# Reading a nanobody interface on a DUF2132 protein

The nanobody covers a mostly helical surface of a DUF2132 domain-containing protein, where acidic glutamates lie beside aromatic and other nonpolar side chains. All structures and outcomes here are model predictions, untested by experiment.

Target sequence: MSKEQPNNPLHGIKLATILEELYLEYGWEELGYALNINAFKNNPTYKSSLKFLRTTPWAREKVEKFYLKNMID

Starting nanobody: QVQLVESGGGLVQAGGSLRLSCAASRRTSNIGYTAWFRQAPGKEREFVAKIRVTIGFTTYGDSVKGRFTISRDKGKNTVYLQMDSLKPEDTAVYYCAARYRRRGLESPEDVDYWGQGTQVTVSS

Computed backbone of the complex, before any changes:
Amino acid sequence: MSKEQPNNPLHGIKLATILEELYLEYGWEELGYALNINAFKNNPTYKSSLKFLRTTPWAREKVEKFYLKNMID
Amino acid sequence: QVQLVESGGGLVQAGGSLRLSCAASRRTSNIGYTAWFRQAPGKEREFVAKIRVTIGFTTYGDSVKGRFTISRDKGKNTVYLQMDSLKPEDTAVYYCAARYRRRGLESPEDVDYWGQGTQVTVSS
Repeated sequence: MSKEQPNNPLHGIKLATILEELYLEYGWEELGYALNINAFKNNPTYKSSLKFLRTTPWAREKVEKFYLKNMID
Repeated sequence: QVQLVESGGGLVQAGGSLRLSCAASRRTSNIGYTAWFRQAPGKEREFVAKIRVTIGFTTYGDSVKGRFTISRDKGKNTVYLQMDSLKPEDTAVYYCAARYRRRGLESPEDVDYWGQGTQVTVSS
């Protein structure tokens, strides 16, 4: 589920939008807890977290899977 | 509409334990948090504990941390408050509370649904 193929259920949804919606719903503390991502536990900002996800495929995949499970009805 | 029903309140001696239950009348998929508040006579409603129902993340008020445990039964729309090492100062009406999505739920102003409350009385 780490592929960026046209059949990806998140096709057309920007990572920035995904992260923004997750932040508004959970906040960094809950996201760090749920995803076990240190970058979200150590003084995160929206900008630093987005940069981290853009450069870290395993973390991006975790965030995208969490979004699909909890934010998409 | 979600309706919240508390149970498990009663009279207990100091040092004792009680377990409160909060049952929701419907699926809680739209509920982001379930929480407990309490109100002693002549005081404002005070935050006790909350749980993010989807992930199980918990937060406690300072006066109950280490003594109370909030938990959920994912299959039954029920949240519990286990109260151990009870003190006379814990005497209050305990209210179950819920909020749709969004963070918060540590102030009464954040609550979308209240239960009717259950009395807990801790005697010396």

Numbering is sequential along each chain, with no antibody scheme applied. Each round mutates the working design, the best binder so far. Mutated residues always belong to the binder, and the residues they contact belong to the target.

## CDR1 and CDR2 on the helical face

Round 1. Ile55 in CDR2 packs against the target's Tyr26, Glu30, Tyr33, Ala34 and Phe66. Is it correct to say that serine in place of Ile55 outperforms the working design in predicted binding?

Result: No, it underperforms by a wide margin, and no reliable pose emerges. Small, polar serine probably cannot fill this largely nonpolar patch.

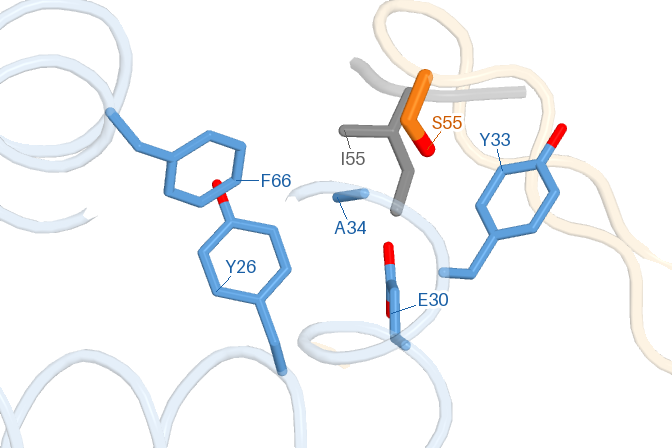
Serine in place of Ile55 near the target's Tyr26, Glu30, Tyr33, Ala34 and Phe66, with the old side chain gray, the new one orange and target residues blue. Here and below, any dashes link polar atoms that lie close in one sampled model; only those that persist from model to model count as bonds in the text.

Round 2. The binder's Tyr33, in CDR1, hydrogen-bonds to Glu30. Is predicted binding impaired by isoleucine in place of Tyr33?

Result: Yes, it is impaired. Isoleucine makes no lasting contact, presumably because it lacks both tyrosine's reach and its hydroxyl.

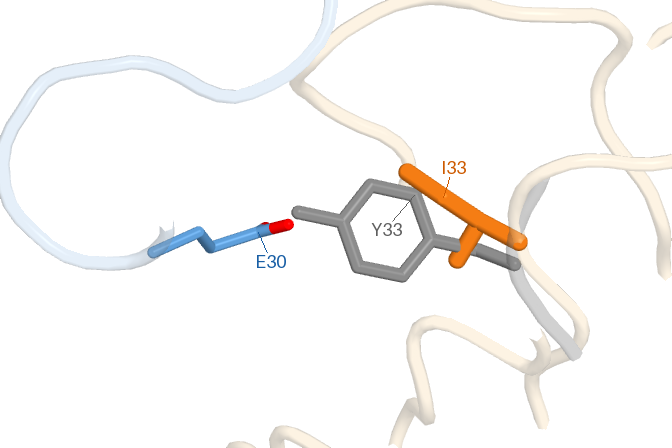
Isoleucine in place of the binder's Tyr33, with the target's Glu30.

Round 3. Gly56 in CDR2 only grazes the target's Tyr33. Does arginine in place of Gly56 strengthen or weaken the modelled complex?

Result: It weakens it, leaving the pose uncertain. The loop may need glycine's compactness or backbone freedom.

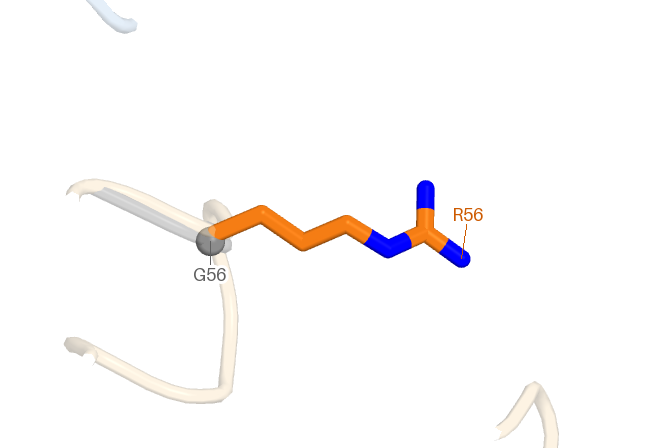
Arginine in place of Gly56, with no target residue close enough to draw.

Round 4. Arg52 in CDR2 forms salt bridges with Glu25 and Glu30, hydrogen-bonds to the Glu25 backbone and packs on Tyr26 and Glu30. Does histidine in place of Arg52 undermine the working design's predicted binding?

Result: Yes, it undermines it, and the model finds no convincing placement. Shorter and mostly uncharged, histidine is unlikely to bridge two carboxylates.

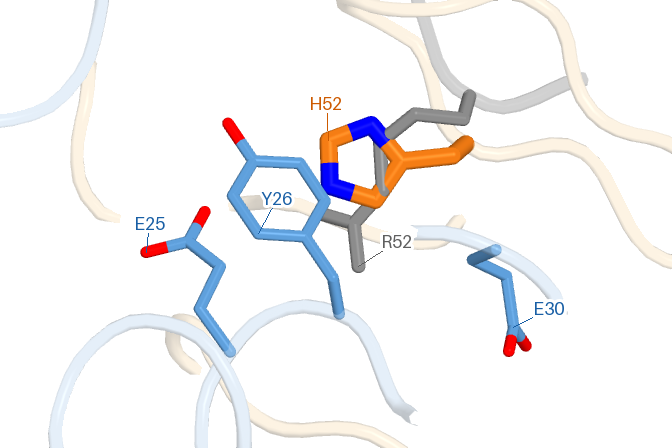
Histidine in place of Arg52, with the target's Glu25, Tyr26 and Glu30.

Round 5. Thr54 in CDR2 hydrogen-bonds to Tyr26. Should asparagine in place of Thr54 make the binder stick better?

Result: Yes, predicted binding improves, and Asn54 joins the working design. It keeps the bond to Tyr26 and adds one to Asn70, although the binder's Arg102 loses a backbone hydrogen bond to Glu25. The longer amide, both donor and acceptor, seems suited to reaching both partners.

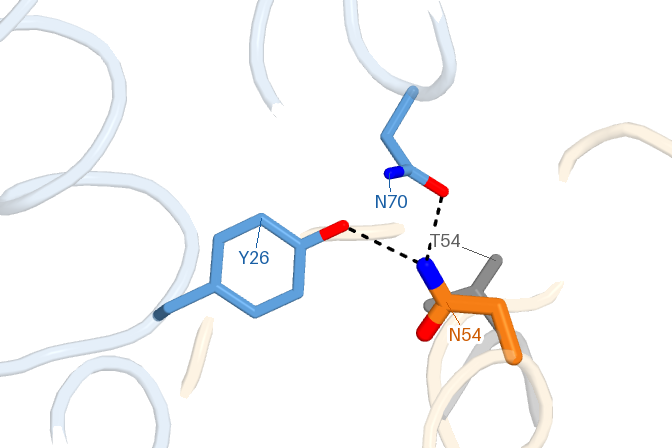
Asparagine in place of Thr54, with the target's Tyr26 and Asn70.

## CDR3 and the polar contacts

Round 6. Arg102 in CDR3 now just brushes Glu25. Is it correct to say that glycine in place of Arg102 outperforms the working design in predicted binding?

Result: Correct, and Gly102 is carried forward. The backbone hydrogen bond to Glu25 returns. Arginine made that bond in the starting design, so glycine is not required for it, but may help the loop settle.

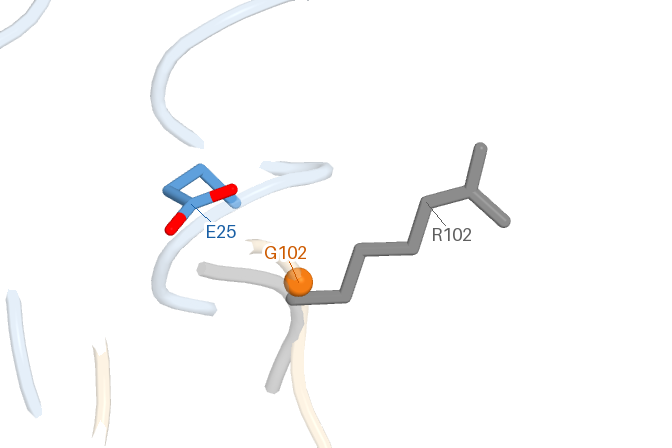
Glycine in place of Arg102, with the target's Glu25.

Round 7. The binder's Tyr33 hydrogen-bonds to Glu30, and Asn54 to Tyr26 and Asn70. Is predicted binding impaired by histidine in place of Tyr33 together with serine in place of Asn54?

Result: Yes, it is impaired. Histidine scarcely reaches Glu30, serine bonds only to Tyr26, and the binder's Arg103 loses a hydrogen bond to the Leu24 backbone. Either shortened side chain could be responsible.

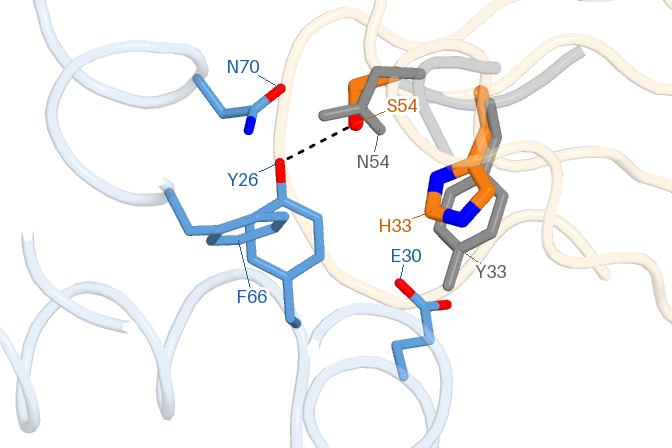
Histidine in place of the binder's Tyr33 and serine in place of Asn54, with the target's Tyr26, Glu30, Phe66 and Asn70.

Round 8. Arg101 in CDR3 forms a salt bridge with Asp73. Does isoleucine in place of Arg101 strengthen or weaken the modelled complex?

Result: It weakens it. Isoleucine only skims Glu25, and losing a positive charge beside these acidic residues is the likely cost.

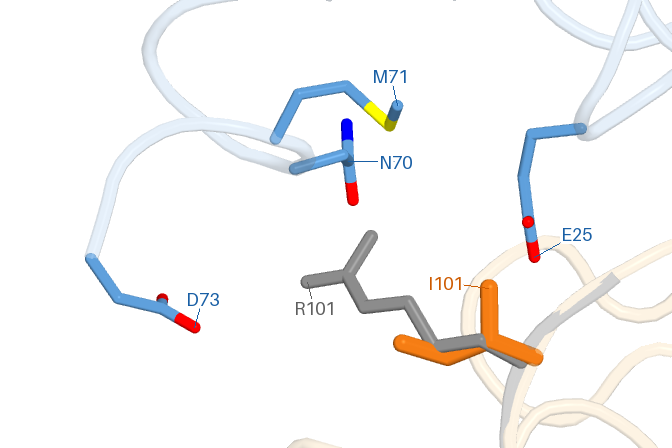
Isoleucine in place of Arg101, with the target's Glu25, Asn70, Met71 and Asp73.

Round 9. Val53 in CDR2 has no consistent contact, while Gly102 bonds to Glu25 through its backbone. Does histidine in place of Val53, with arginine in place of Gly102, undermine predicted binding?

Result: Yes, severely. His53 stays off the target and Arg102 merely grazes Leu24 and Glu25, though the binder's Arg103 gains hydrogen bonds to the Tyr23 and Glu25 backbones. Reversing round 6 probably accounts for part of the loss, and histidine may disturb CDR2.

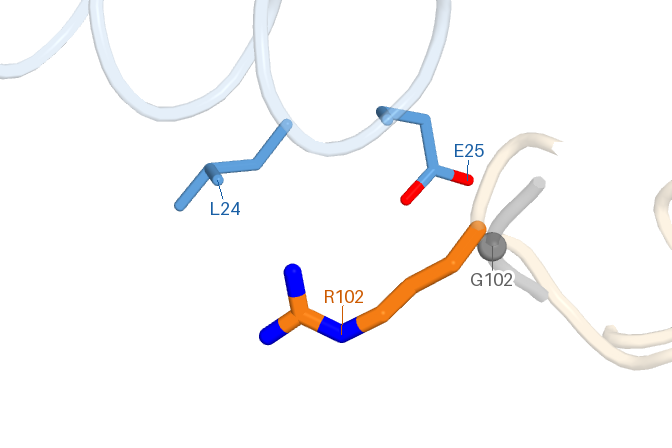
Arginine in place of Gly102, with the target's Leu24 and Glu25.

## Packing around the target's tyrosines

Round 10. Ile55 rests on Tyr26, Glu30, Ala34 and Phe66. Should leucine in place of Ile55 make the binder stick better?

Result: No, predicted binding is far worse. Leucine keeps the other contacts but loses Glu30. In CDR3, Arg101 gains a salt bridge to Glu25, and Arg103 trades its Leu24 bond for packing on Tyr23. These shifts hardly explain so large a drop, but isoleucine's branching close to the backbone may matter.

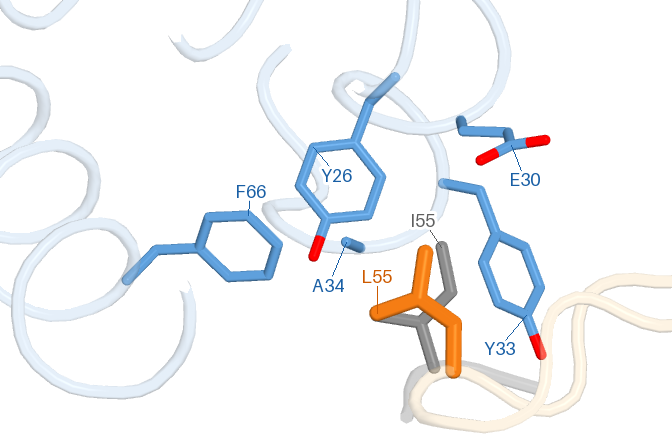
Leucine in place of Ile55, with the target's Tyr26, Glu30, Tyr33, Ala34 and Phe66.

Round 11. Asn54 bonds to Tyr26 and Asn70, and Phe57 in CDR2 lies against the target's Glu29, Glu30 and Tyr33. Is it correct to say that serine in place of Asn54, with histidine in place of Phe57, outperforms the working design in predicted binding?

Result: No, it falls far short. Histidine retains the packing and adds a hydrogen bond to Glu29, but serine misses Asn70 and the binder's Arg103 loses its Leu24 bond. The more polar ring may pack less favorably, though the two mutations cannot be separated.

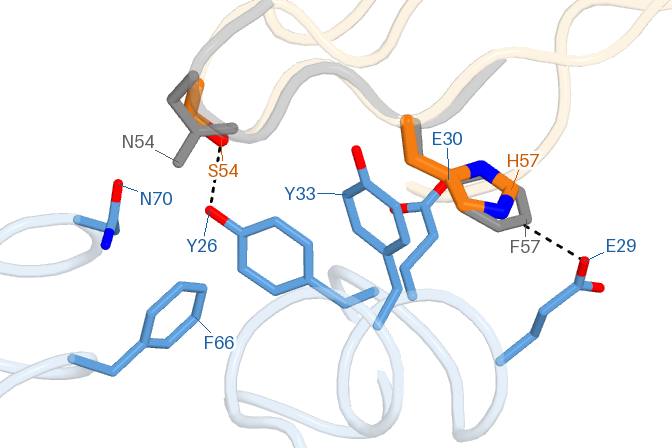
Serine in place of Asn54 and histidine in place of Phe57, with the target's Tyr26, Glu29, Glu30, Tyr33 and Asn70.

Round 12. Phe57 covers the target's Glu29, Glu30 and Tyr33, and Arg101 pairs with Asp73. Is predicted binding impaired by threonine in place of Phe57 plus phenylalanine in place of Arg101?

Result: Yes, heavily, with no dependable pose. Losing the ring, the charge or both could be the cause.

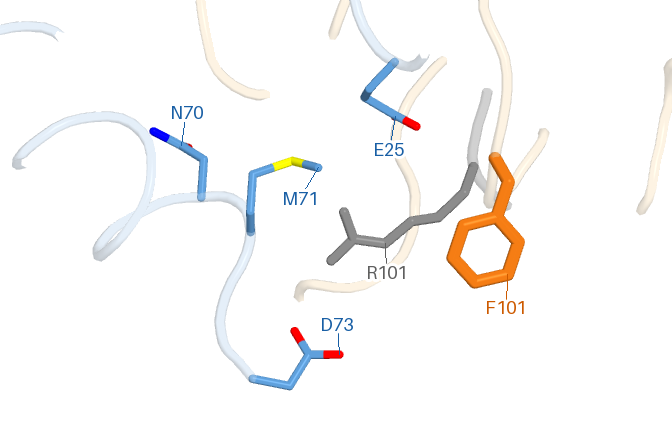
Phenylalanine in place of Arg101, laid onto the earlier design's pose, with the target's Glu25, Asn70, Met71 and Asp73.

Round 13. Arg103 in CDR3 hydrogen-bonds to the Leu24 backbone and packs on Glu25, Tyr26 and Gly27. Does tryptophan in place of Arg103 strengthen or weaken the modelled complex?

Result: It weakens it. Tryptophan keeps that packing, extends it to Tyr23, and bonds to the Tyr23 and Glu25 backbones instead of Leu24. The contacts do not explain the loss, although arginine's charge may suit this acidic surface.

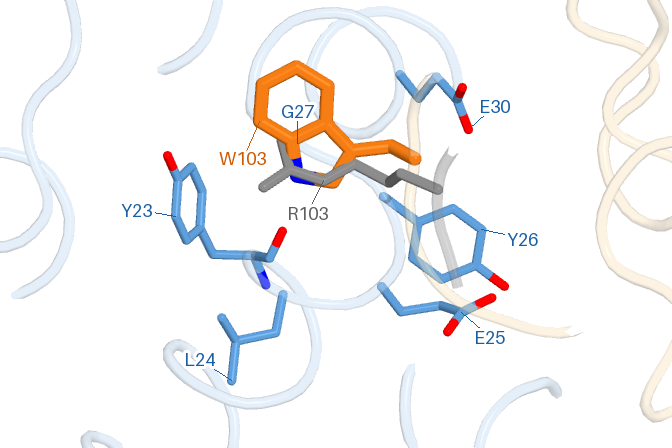
Tryptophan in place of Arg103, with the target's Tyr23, Leu24, Glu25, Tyr26 and Gly27.

## The body of CDR3 and the edge of CDR2

Round 14. Neither Leu105 nor Ser107 in CDR3 makes a lasting contact. Does alanine in place of Leu105, with threonine in place of Ser107, undermine the working design's predicted binding?

Result: No, it builds on it, and both mutations are kept. Neither new residue engages the target, and the binder's Arg103 loses its Leu24 bond and its packing on Glu25. The gain may be indirect, through loop shape, and cannot be credited to either mutation alone.

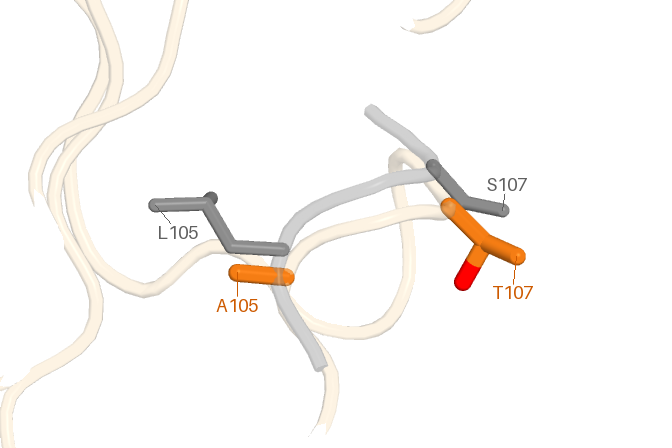
Alanine in place of Leu105 and threonine in place of Ser107, with no target residue close enough to draw.

Round 15. Phe57 still sits against the target's Glu29, Glu30 and Tyr33. Should serine in place of Phe57 make the binder stick better?

Result: No, predicted binding is much worse, and the pose is unresolved. Serine probably leaves bare the surface that the ring covers.

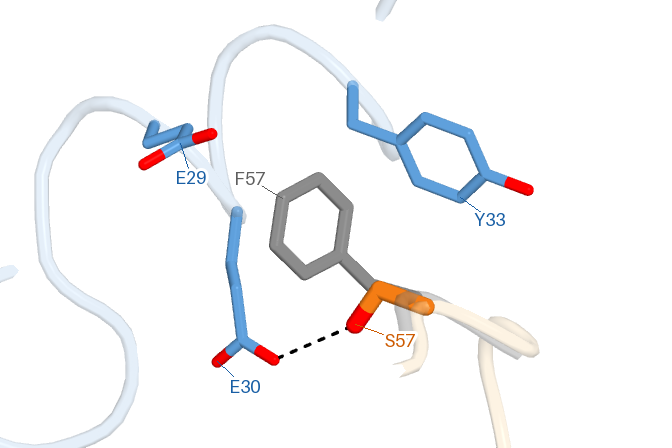
Serine in place of Phe57, with the target's Glu29, Glu30 and Tyr33.

Round 16. Arg99 in CDR3 has no regular contact with the target. Is it correct to say that glycine in place of Arg99 outperforms the working design in predicted binding?

Result: No, it does far worse. Glycine also stays off the target, but the binder's Tyr33 loses its bond and packing with Glu30, while Ile55 gains contact with Tyr26. Arg99 may brace the binding loops from behind.

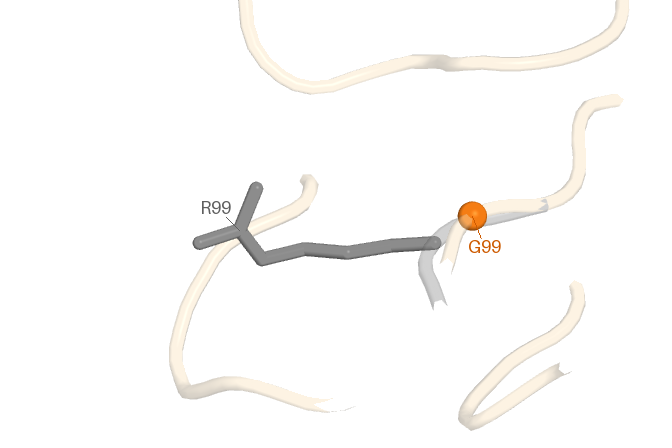
Glycine in place of Arg99, with no target residue close enough to draw.

Round 17. Phe57 meets the target's Tyr33 and the acidic pair Glu29 and Glu30. Is predicted binding impaired by glutamate in place of Phe57?

Result: Yes, sharply, and no credible pose is found. Beyond removing the ring, glutamate probably repels the two carboxylates.

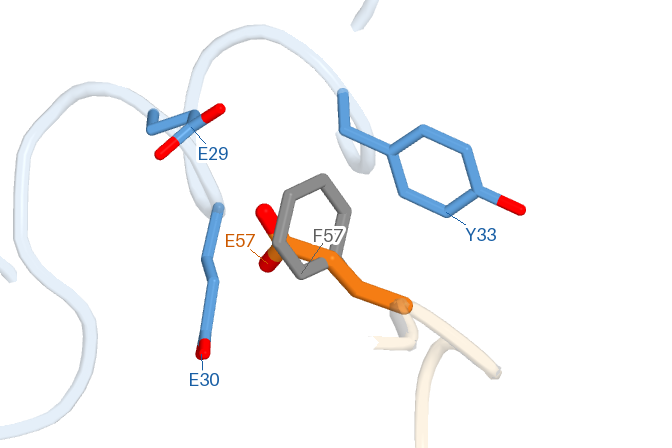
Glutamate in place of Phe57, laid onto the earlier design's pose, with the target's Glu29, Glu30 and Tyr33.

Round 18. Arg101 now forms its salt bridge with Glu25, which also bonds to the Gly102 backbone. Does histidine in place of both Arg101 and Gly102 strengthen or weaken the modelled complex?

Result: It weakens it greatly. His102 preserves the backbone bond, but His101 makes only glancing contact with Glu25. The lost charge fits round 8, though bulk at position 102 may contribute.

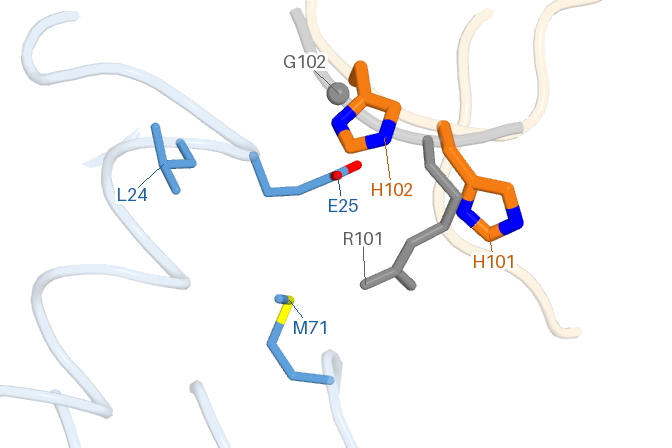
Histidine in place of both Arg101 and Gly102, with the target's Leu24, Glu25 and Met71.

Round 19. Phe57 lays a flat ring against the target's Glu29, Glu30 and Tyr33. Does leucine in place of Phe57 undermine the working design's predicted binding?

Result: Yes, badly, and the binder has no trustworthy placement. Hydrophobicity alone seems insufficient: of the replacements tried here, only aromatic histidine retains a pose.

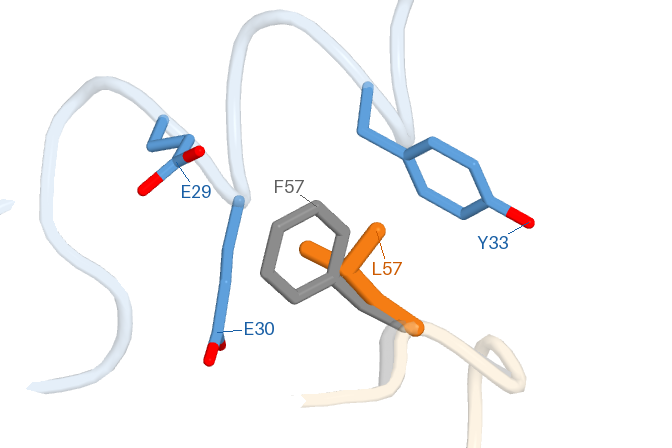
Leucine in place of Phe57, laid onto the earlier design's pose, with the target's Glu29, Glu30 and Tyr33.

## What this surface asks of a binder

The best design is that of round 14, carrying Asn54, Gly102, Ala105 and Thr107. Its interface is modelled with confidence, and its predicted binding is far better than that of the starting nanobody.

Final sequence: QVQLVESGGGLVQAGGSLRLSCAASRRTSNIGYTAWFRQAPGKEREFVAKIRVNIGFTTYGDSVKGRFTISRDKGKNTVYLQMDSLKPEDTAVYYCAARYRGRGAETPEDVDYWGQGTQVTVSS

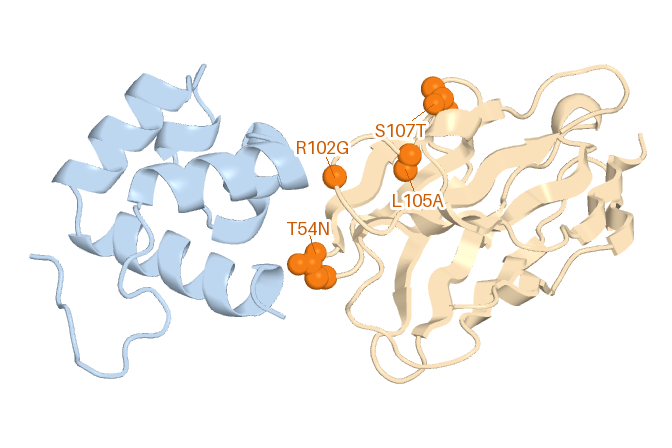
The final complex, with the target pale blue, the binder pale orange and side chains that differ from the start as orange spheres.

The predictions favor long, positively charged side chains on the acidic face: the binder's Arg52 bridging Glu25 and Glu30, Arg101 pairing with Glu25, and Arg103 lying over Tyr23, Tyr26 and Gly27. Hydrogen bonds complete the polar network, from the binder's Tyr33 to Glu30, from the Asn54 amide to Tyr26 and Asn70, and from the Gly102 backbone to Glu25.

For packing, they favor isoleucine at position 55, against Glu30, Ala34 and Phe66, and phenylalanine at 57, against the target's Glu29, Glu30 and Tyr33. Away from direct contact, they favor keeping Arg99 and the pair Ala105 and Thr107.

They disfavor giving up any of those arginines or the binder's Tyr33, putting arginine at 56 or 102, and using small, acidic or aliphatic residues at 57. Even leucine is a poor substitute at 55, and added contacts alone do not ensure better predicted binding.